Scientist: The target is the lasso peptide biosynthesis B2 protein from Rhodococcus, possibly just one domain: MTTALGLERSEIAVGFPRMVTVRVAVAVARFLAACKPVQIERTLGILARGAKPASAQHATRIRKEVVAVSSRCAGQYCLQRAIAVVLLSRIEGVWPDWCAGARIDPFMAHSWIEVDGAPVGEVFTNGFYAKMITVTARKEQG

The starting binder is a nanobody, numbered sequentially along its chain: DVQLVESGGGLVQPGGSLRLSCAASESISSFWFVAWYRQGPGEQRELVAVILFRGTTRYADSVKGRFTISRDNAKNMVYLLMSNLRPEDTAVYYCNRGGGGPWGQGTQVTVSS

The two are predicted to dock like this:
């Protein structure tokens, strides 16, 4: 589906039991995306605790599932999409970095996920956005 | 419906300082970020500084080391402390939140000997 809205397409097949799980995560992400930024950051920070770093392959699969299930997440709702991806990742015990950032010229803001410092499923490369928020599963060494 | 109102501009000599204020009509913790912009005569509006809801800041190269953006959540205020001002800093300064919403009237800063 190619429209003026620039919808991403995904050809991944999502079976019925998995589709329910993905749709629930997308719905929860919609409500979280409407919360205040501090509430989102705090909630995701709590959820990231105890998770292991995600692999790029796993994060890519999860993102494709979210885009396949939700037309909102295939389009302009980058915040909901990124949140849905990390929620699903956490259910599977892993966490990619959840990011938000901006570029100065022209001023643009975006939310996405990263593995090993590389954006997953995005058309931009490292450095396009100045990263201003990262929620990572990295543990403090004691 | 969200209003951001700029104030604190004025005439200052080169090397001088000013503190601009941005008053918000609702809690600034509700914004992902607040940014200061400026527009000189015949120029395009450019980003000057940005502060995230958790306090992380970024600056345009032209003002780095001279300007400081800060906030006071209790007063719903965002500030731009401008030090060591130069004639090229002359502009109308605006604050705006993420998403590029409606611009206020701005506050004029004029740096002249």
């Amino acid at each position: 589906m190619t429209t003026a809205l620039g919808l991403e397409r995904s050809e991944i097949a999502v079976g019925f039991p998995r589709m329910v799980t993905v749709r629930v995560a997308v719905a929860v992400a919609r409500f979280l995306a409407a919360c205040k930024p501090v509430q989102i950051e705090r909630t995701l920070g709590i959820l990231a605790r105890g998770a292991k770093p995600a692999s790029a392959q796993h994060a890519t699969r999860i993102r494709k599932e979210v885009v396949a299930v939700s037309s909102r997440c295939a389009g302009q709702y980058c915040l909901q999409r990124a949140i849905a991806v990390v929620l699903l990742s956490r259910i599977e015990g892993v966490w990619p970095d959840w990011c938000a950032g901006a570029r100065i010229d022209p001023f643009m803001a975006h939310s996405w996920i990263e593995v090993d410092g590389a954006p997953v499923g995005e058309v931009f490369t490292n450095g396009f956005y100045a990263k201003m928020i990262t929620v990572t599963a990295r543990k403090e060494q004691g | 419906d969200v209003q951001l109102v700029e104030s604190g501009g004025g005439l200052v000599q080169p090397g001088g300082s000013l503190r601009l204020s941005c008053a918000a009509s609702e809690s600034i913790s509700s914004f992902w970020f607040v940014a200061w912009y400026r527009q000189g005569p015949g120029e395009q509006r450019e980003l000057v500084a940005v502060i995230l809801f958790r306090g992380t800041t970024r600056y345009a190269d032209s003002v780095k080391g001279r300007f400081t953006i800060s906030r006071d959540n209790a007063k719903n205020m965002v500030y731009l402390l401008m030090s060591n001002l130069r004639p090229e800093d002359t502009a109308v300064y605006y604050c705006n939140r993420g998403g590029g919403g409606p611009w206020g009237q701005g506050t004029q800063v004029t740096v002249s000997s």

Where do they meet?

Colleague: On a largely hydrophobic target surface: helical Pro37, Val38, Ile40, Glu41 and Leu79, strand residues including Ala109, Met132 and Ile133, and a loop carrying Ile104 and Phe107. Every structure and binding outcome we discuss is computed, not measured.

Scientist: The binder's Phe33, in CDR1, rests against the target's Phe107 and Ala109. What does Phe33→Leu do?

Colleague: It is predicted to be tolerated, without gain, so Phe stays. Leucine loses Ala109 but keeps Phe107, which apparently suffices.

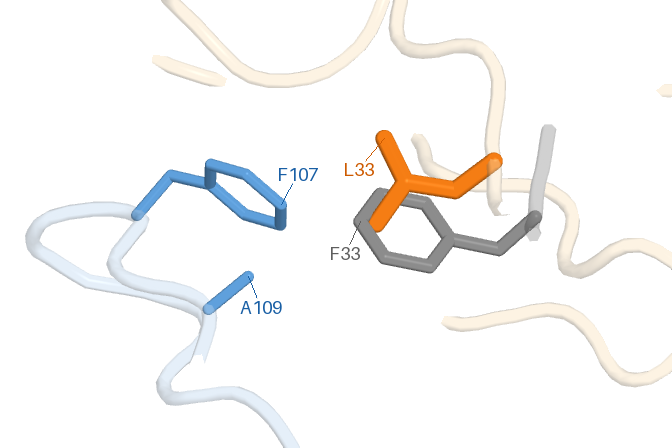
Phe33→Leu beside Phe107 and Ala109, with the old side chain gray, the new one orange and target residues blue. Each close-up shows one of several predicted models, with close polar atoms joined by dashes; the description keeps to bonds found in a majority of the models.

Scientist: Neighboring Trp32 touches the target's Pro37, Ile40, Leu79 and Ile133. What about Trp32→Ile?

Colleague: That variant ranks far lower, and the model cannot place it with confidence. Isoleucine is probably too small to span the patch that the broad indole ring covers.

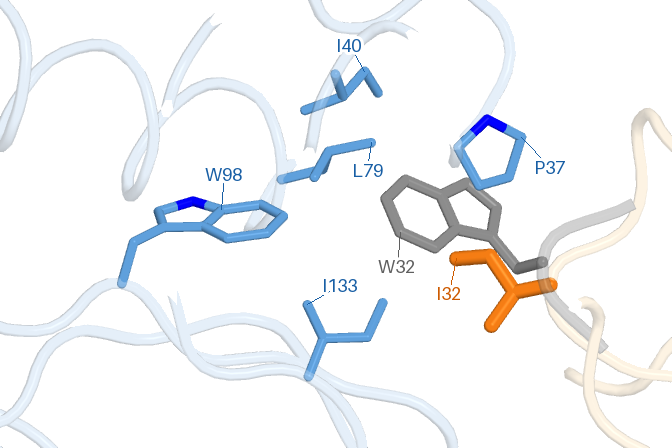
Trp32→Ile with the target's Pro37, Ile40, Leu79, Trp98 and Ile133.

Scientist: Ser30, also in CDR1, grazes the target's Lys36 and Pro37. And Ser30→Lys?

Colleague: The modelled interaction gets stronger, making this the current lead. Lysine itself only brushes Pro37, but the binder shifts and its Tyr37 meets the target's Phe107. The benefit may come from that repositioning.

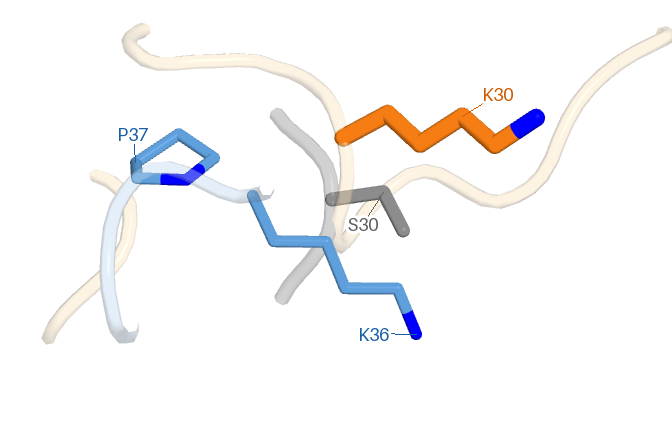
Ser30→Lys near the target's Lys36 and Pro37.

Scientist: In CDR2, Leu52 lies against the target's Met132. How does Leu52→Ala fare?

Colleague: It ranks higher and is kept. Alanine touches both Met132 and Ile133, while the binder's Phe33 gains the target's Gly101 and Ile133, and its Thr56 reaches Met132. Less bulk seems to let the surfaces settle closer.

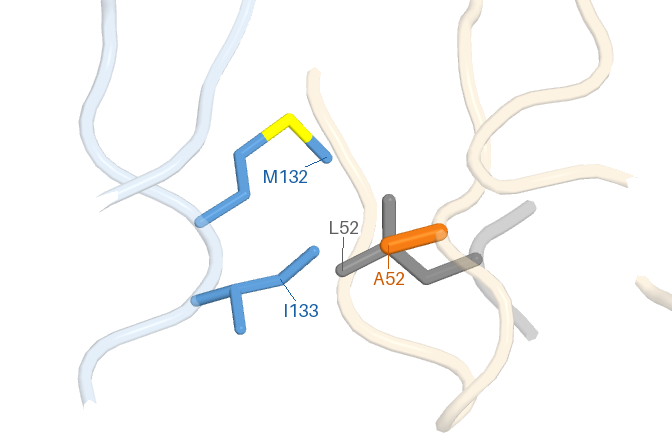
Leu52→Ala beside the target's Met132 and Ile133.

Scientist: Val50 in CDR2 contacts the target's Phe107 and Met132, and Gly98 in CDR3 skims Phe107. What if Val50→Ser and Gly98→Arg come together?

Colleague: The calculation disfavors the pair. Serine makes no stable contact and arginine hardly reaches Phe107, though the binder's Arg58 picks up the target's Ile104. Losing valine's hydrophobic contact may be the cost, but the edits aren't separated.

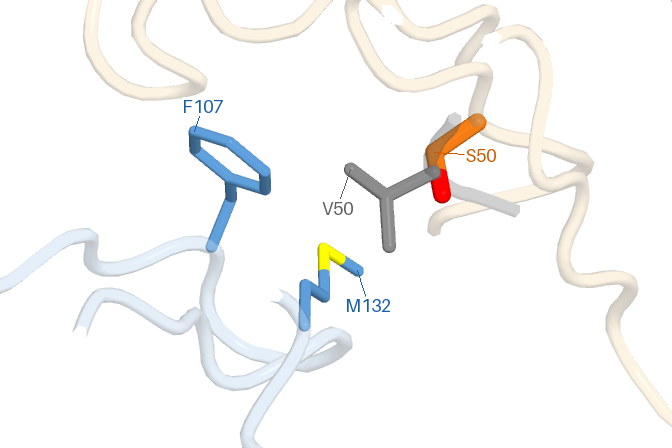
Val50→Ser with the target's Phe107 and Met132.

Scientist: CDR1's Ser29 lightly touches the target's Lys36 and Pro37. What happens with Ser29→Phe?

Colleague: The variant is less likely to bind, by the model. The ring makes the same marginal contacts, so they don't explain the drop.

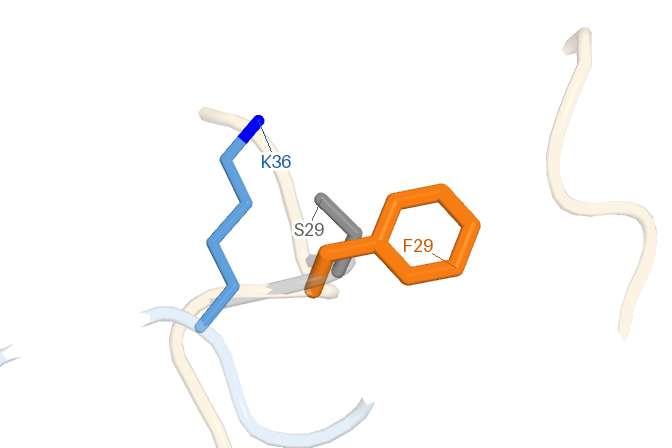
Ser29→Phe near the target's Lys36.

Scientist: Phe33 now meets the target's Gly101, Ala109, Met132 and Ile133, while CDR2's Arg58 meets Ala130 and Met132. How about Phe33→Tyr with Arg58→Ile?

Colleague: Together they are predicted to be advantageous, and both enter the current lead. Tyrosine hydrogen-bonds to the target's Gly101 backbone and adds Ala102 and Phe107; isoleucine adds Ala102, Arg103 and Ile104. The binder's Tyr37 loses Phe107, and its Val50 loses Met132. Either the new bond or the wider packing could be responsible.

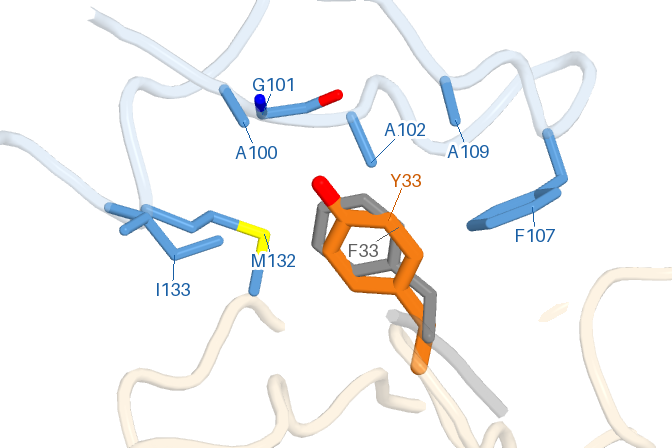
Phe33→Tyr among the target's Gly101, Ala102, Phe107, Ala109, Met132 and Ile133.

Scientist: In CDR2, Ile51 scarcely reaches the target's Met132, and Ala52 sits against it. What do Ile51→Phe and Ala52→Phe give?

Colleague: A weaker modelled interaction. Phe51 finds no lasting contact. Phe52 touches the target's Ala102, Phe107 and Met132, but the binder's Tyr33 loses its Gly101 bond and Trp32 loses the target's Trp98. Crowding is plausible, though either edit could contribute.

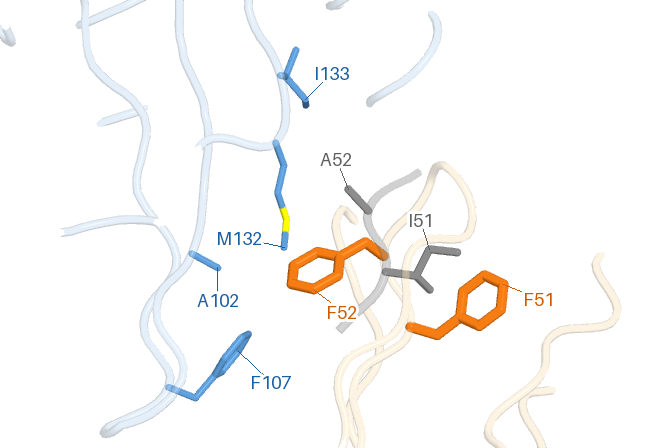
Ala52→Phe and Ile51→Phe near the target's Ala102, Phe107, Met132 and Ile133.

Scientist: Back to the binder's Gly98, just brushing the target's Phe107. What about Gly98→Pro?

Colleague: The calculation favors it, so it carries forward. Proline packs against Phe107, and the binder's Val50 gains the target's Ile104, although Tyr33 packs less on Gly101 and Ile58 leaves Ala130. Proline probably offers the aromatic ring a nonpolar surface and may stiffen CDR3.

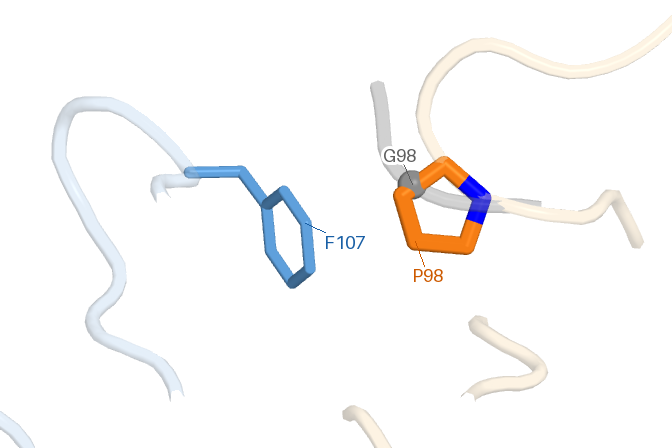
Gly98→Pro beside the target's Phe107.

Scientist: CDR2's Phe53 covers the target's Pro37, Val38, Glu41 and Ile133. How does Phe53→Arg do?

Colleague: It is predicted to be very damaging. Arginine keeps Pro37 and Val38 and forms a salt bridge with Glu41, but loses Ile133, while the binder's Trp32 loses the target's Leu79. An exposed charge pair seems a poor exchange for hydrophobic packing.

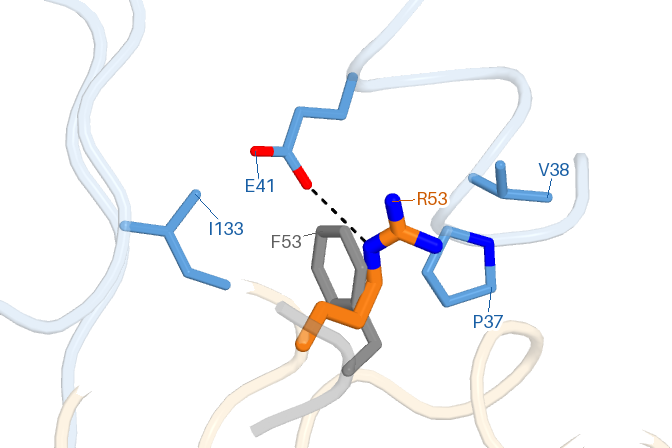
Phe53→Arg with the target's Pro37, Val38, Glu41 and Ile133.

Scientist: And Phe53→Tyr, against those same residues?

Colleague: It ranks lower, despite keeping the ring's contacts and adding a hydrogen bond to the target's Glu41. The binder's Ile58 also regains the target's Ala130. The contacts don't account for this; perhaps stripping water from the hydroxyl costs more than the bond returns.

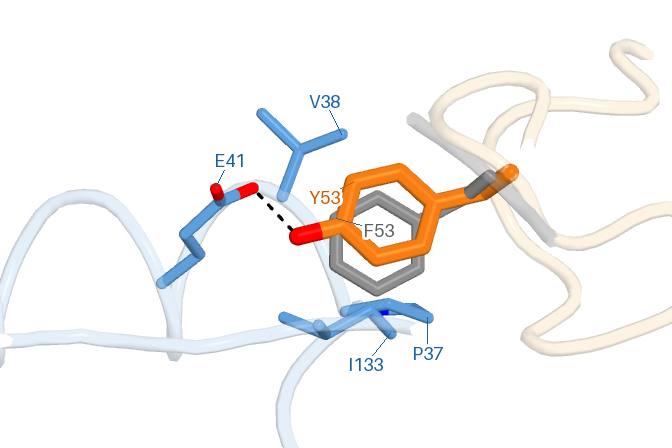
Phe53→Tyr with the target's Pro37, Val38, Glu41 and Ile133.

Scientist: Ala52 still sits against the target's Met132. What about Ala52→Glu?

Colleague: The modelled interaction weakens. Glutamate touches Met132 and Ile133, and the binder's Tyr33 gains the target's Ala109. Still, a larger, charged side chain probably fits badly in this tight, nonpolar spot.

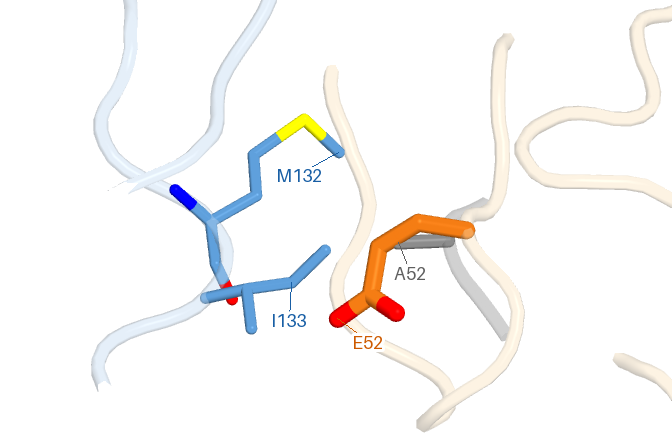
Ala52→Glu beside the target's Met132 and Ile133.

Scientist: Thr57 in CDR2 only grazes the target's Met132. Does Thr57→Ala matter?

Colleague: It ranks about level, and Thr stays. Alanine is equally peripheral, suggesting this side chain contributes little, although the binder's Tyr33 again gains the target's Ala109.

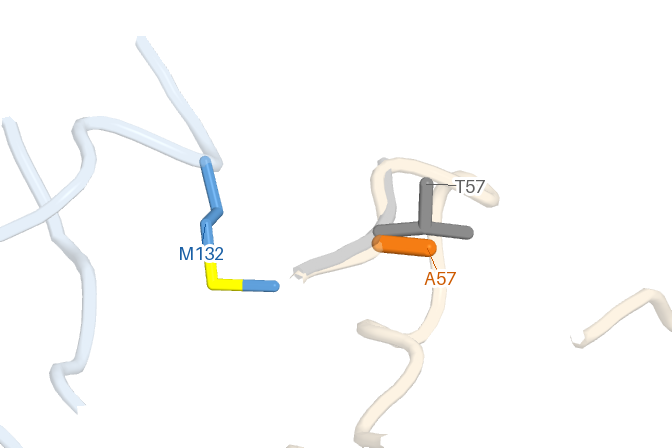
Thr57→Ala near the target's Met132.

Scientist: What if Ala52→Leu restores the original residue against the target's Met132?

Colleague: That variant is much less likely to bind, by the model. Leucine keeps Met132, and the binder's Trp32 gains the target's Ala100 and Met132. But Tyr33 loses the target's Ala102 and its Gly101 bond, and Lys30 loses the target's Lys36. As with Phe52, bulk here appears to dislodge the tyrosine.

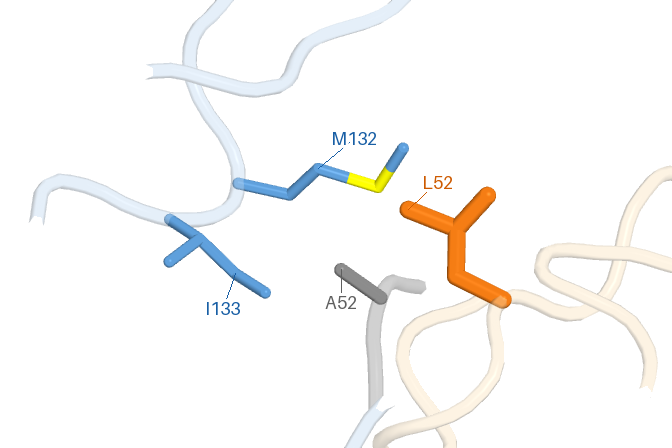
Ala52→Leu beside the target's Met132 and Ile133.

Scientist: CDR2's Thr56 contacts the target's Met132 and hydrogen-bonds to its backbone. How about Thr56→Val?

Colleague: It is disfavored by the calculation. Valine keeps the packing but has no hydroxyl for the bond. Nearby contacts also rearrange, with the binder's Val50 losing the target's Ile104 and Ile58 trading Arg103 for Ala130. Since valine and threonine are similar in shape, the missing bond is the likely cause.

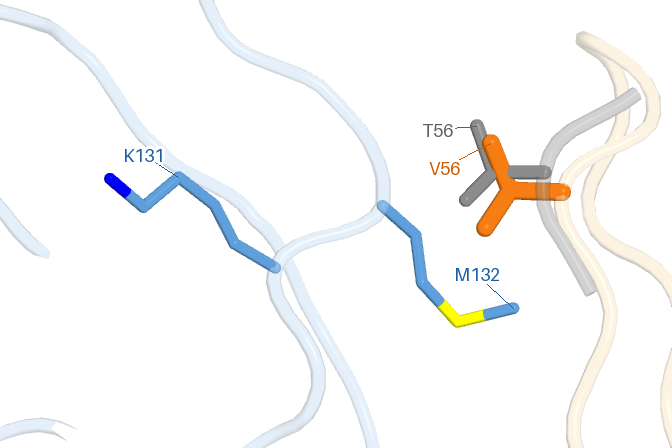
Thr56→Val near the target's Lys131 and Met132.

Scientist: Arg54 in CDR2 forms a salt bridge with the target's Glu41, and Thr56 has that Met132 bond. What about Arg54→Asn with Thr56→Ser?

Colleague: The modelled interaction strengthens, giving a new current lead. Asparagine leaves Glu41 and hydrogen-bonds to the Met132 backbone, while serine keeps threonine's bond and packing. The binder's Ala52 loses Met132. Two short polar groups may suit this strand, but neither edit can be credited alone.

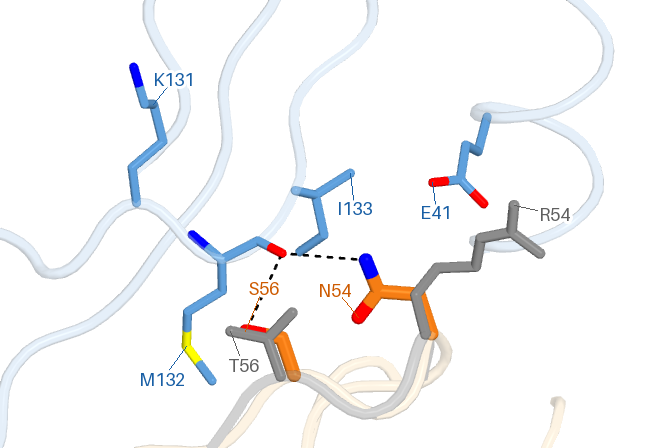
Arg54→Asn and Thr56→Ser with the target's Glu41, Lys131, Met132 and Ile133.

Scientist: The binder's Ser29 now just skims the target's Pro37. And Ser29→Arg?

Colleague: It is predicted to be neutral, so Ser remains. Arginine scarcely reaches Pro37 either, and probably points into solvent.

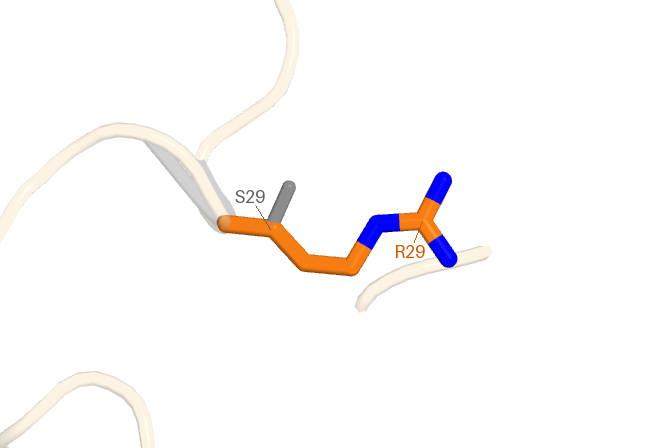
Ser29→Arg, with no target residue close enough to be drawn.

Scientist: Phe53 still covers the target's Pro37, Val38, Glu41 and Ile133. How does Phe53→Arg fare now that its neighbor is Asn54?

Colleague: Again it ranks far lower. The Glu41 salt bridge forms, but Ile133 is lost. The binder's Trp32 swaps the target's Leu79 for Ile40, and Ala52 gains Met132 and Ile133. So competition with Arg54 is unlikely to explain the earlier result; the ring itself seems important.

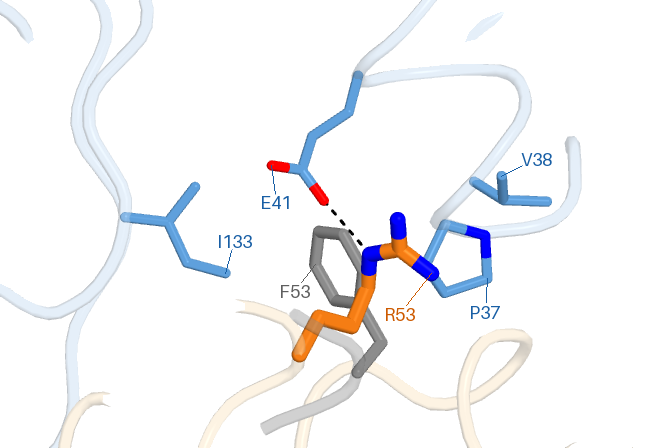
Phe53→Arg with the target's Pro37, Val38, Glu41 and Ile133.

Scientist: Which design comes out best overall?

Colleague: The one carrying Ser30→Lys, Phe33→Tyr, Leu52→Ala, Arg54→Asn, Thr56→Ser, Arg58→Ile and Gly98→Pro. It ranks far above the start, with a confidently predicted interface: DVQLVESGGGLVQPGGSLRLSCAASESISKFWYVAWYRQGPGEQRELVAVIAFNGSTIYADSVKGRFTISRDNAKNMVYLLMSNLRPEDTAVYYCNRPGGGPWGQGTQVTVSS

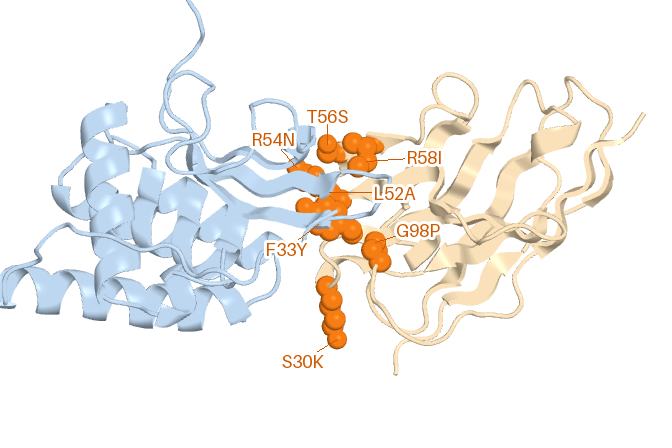
The final complex, target pale blue and binder pale orange, with side chains that differ from the start as orange spheres.

Scientist: So what does this target want from a binder?

Colleague: The predictions favor hydrophobic coverage supported by hydrogen bonds to the target's backbone. The binder's Trp32 and Phe53 supply aromatic rings over the target's Pro37 and Ile133. Its Leu47, Val50, Ile58 and Pro98 give nonpolar cover to the target's Ile104–Phe107 loop. Tyr33 bonds to the target's Gly101, and short, polar Asn54 and Ser56 to its Met132. Position 52 does best small, and Lys30 is favored at the rim.

The predictions argue against shrinking Trp32, putting bulk or charge at 52, removing the hydroxyl at 56, placing phenylalanine at 29, or replacing Phe53 to gain a polar contact with the target's Glu41.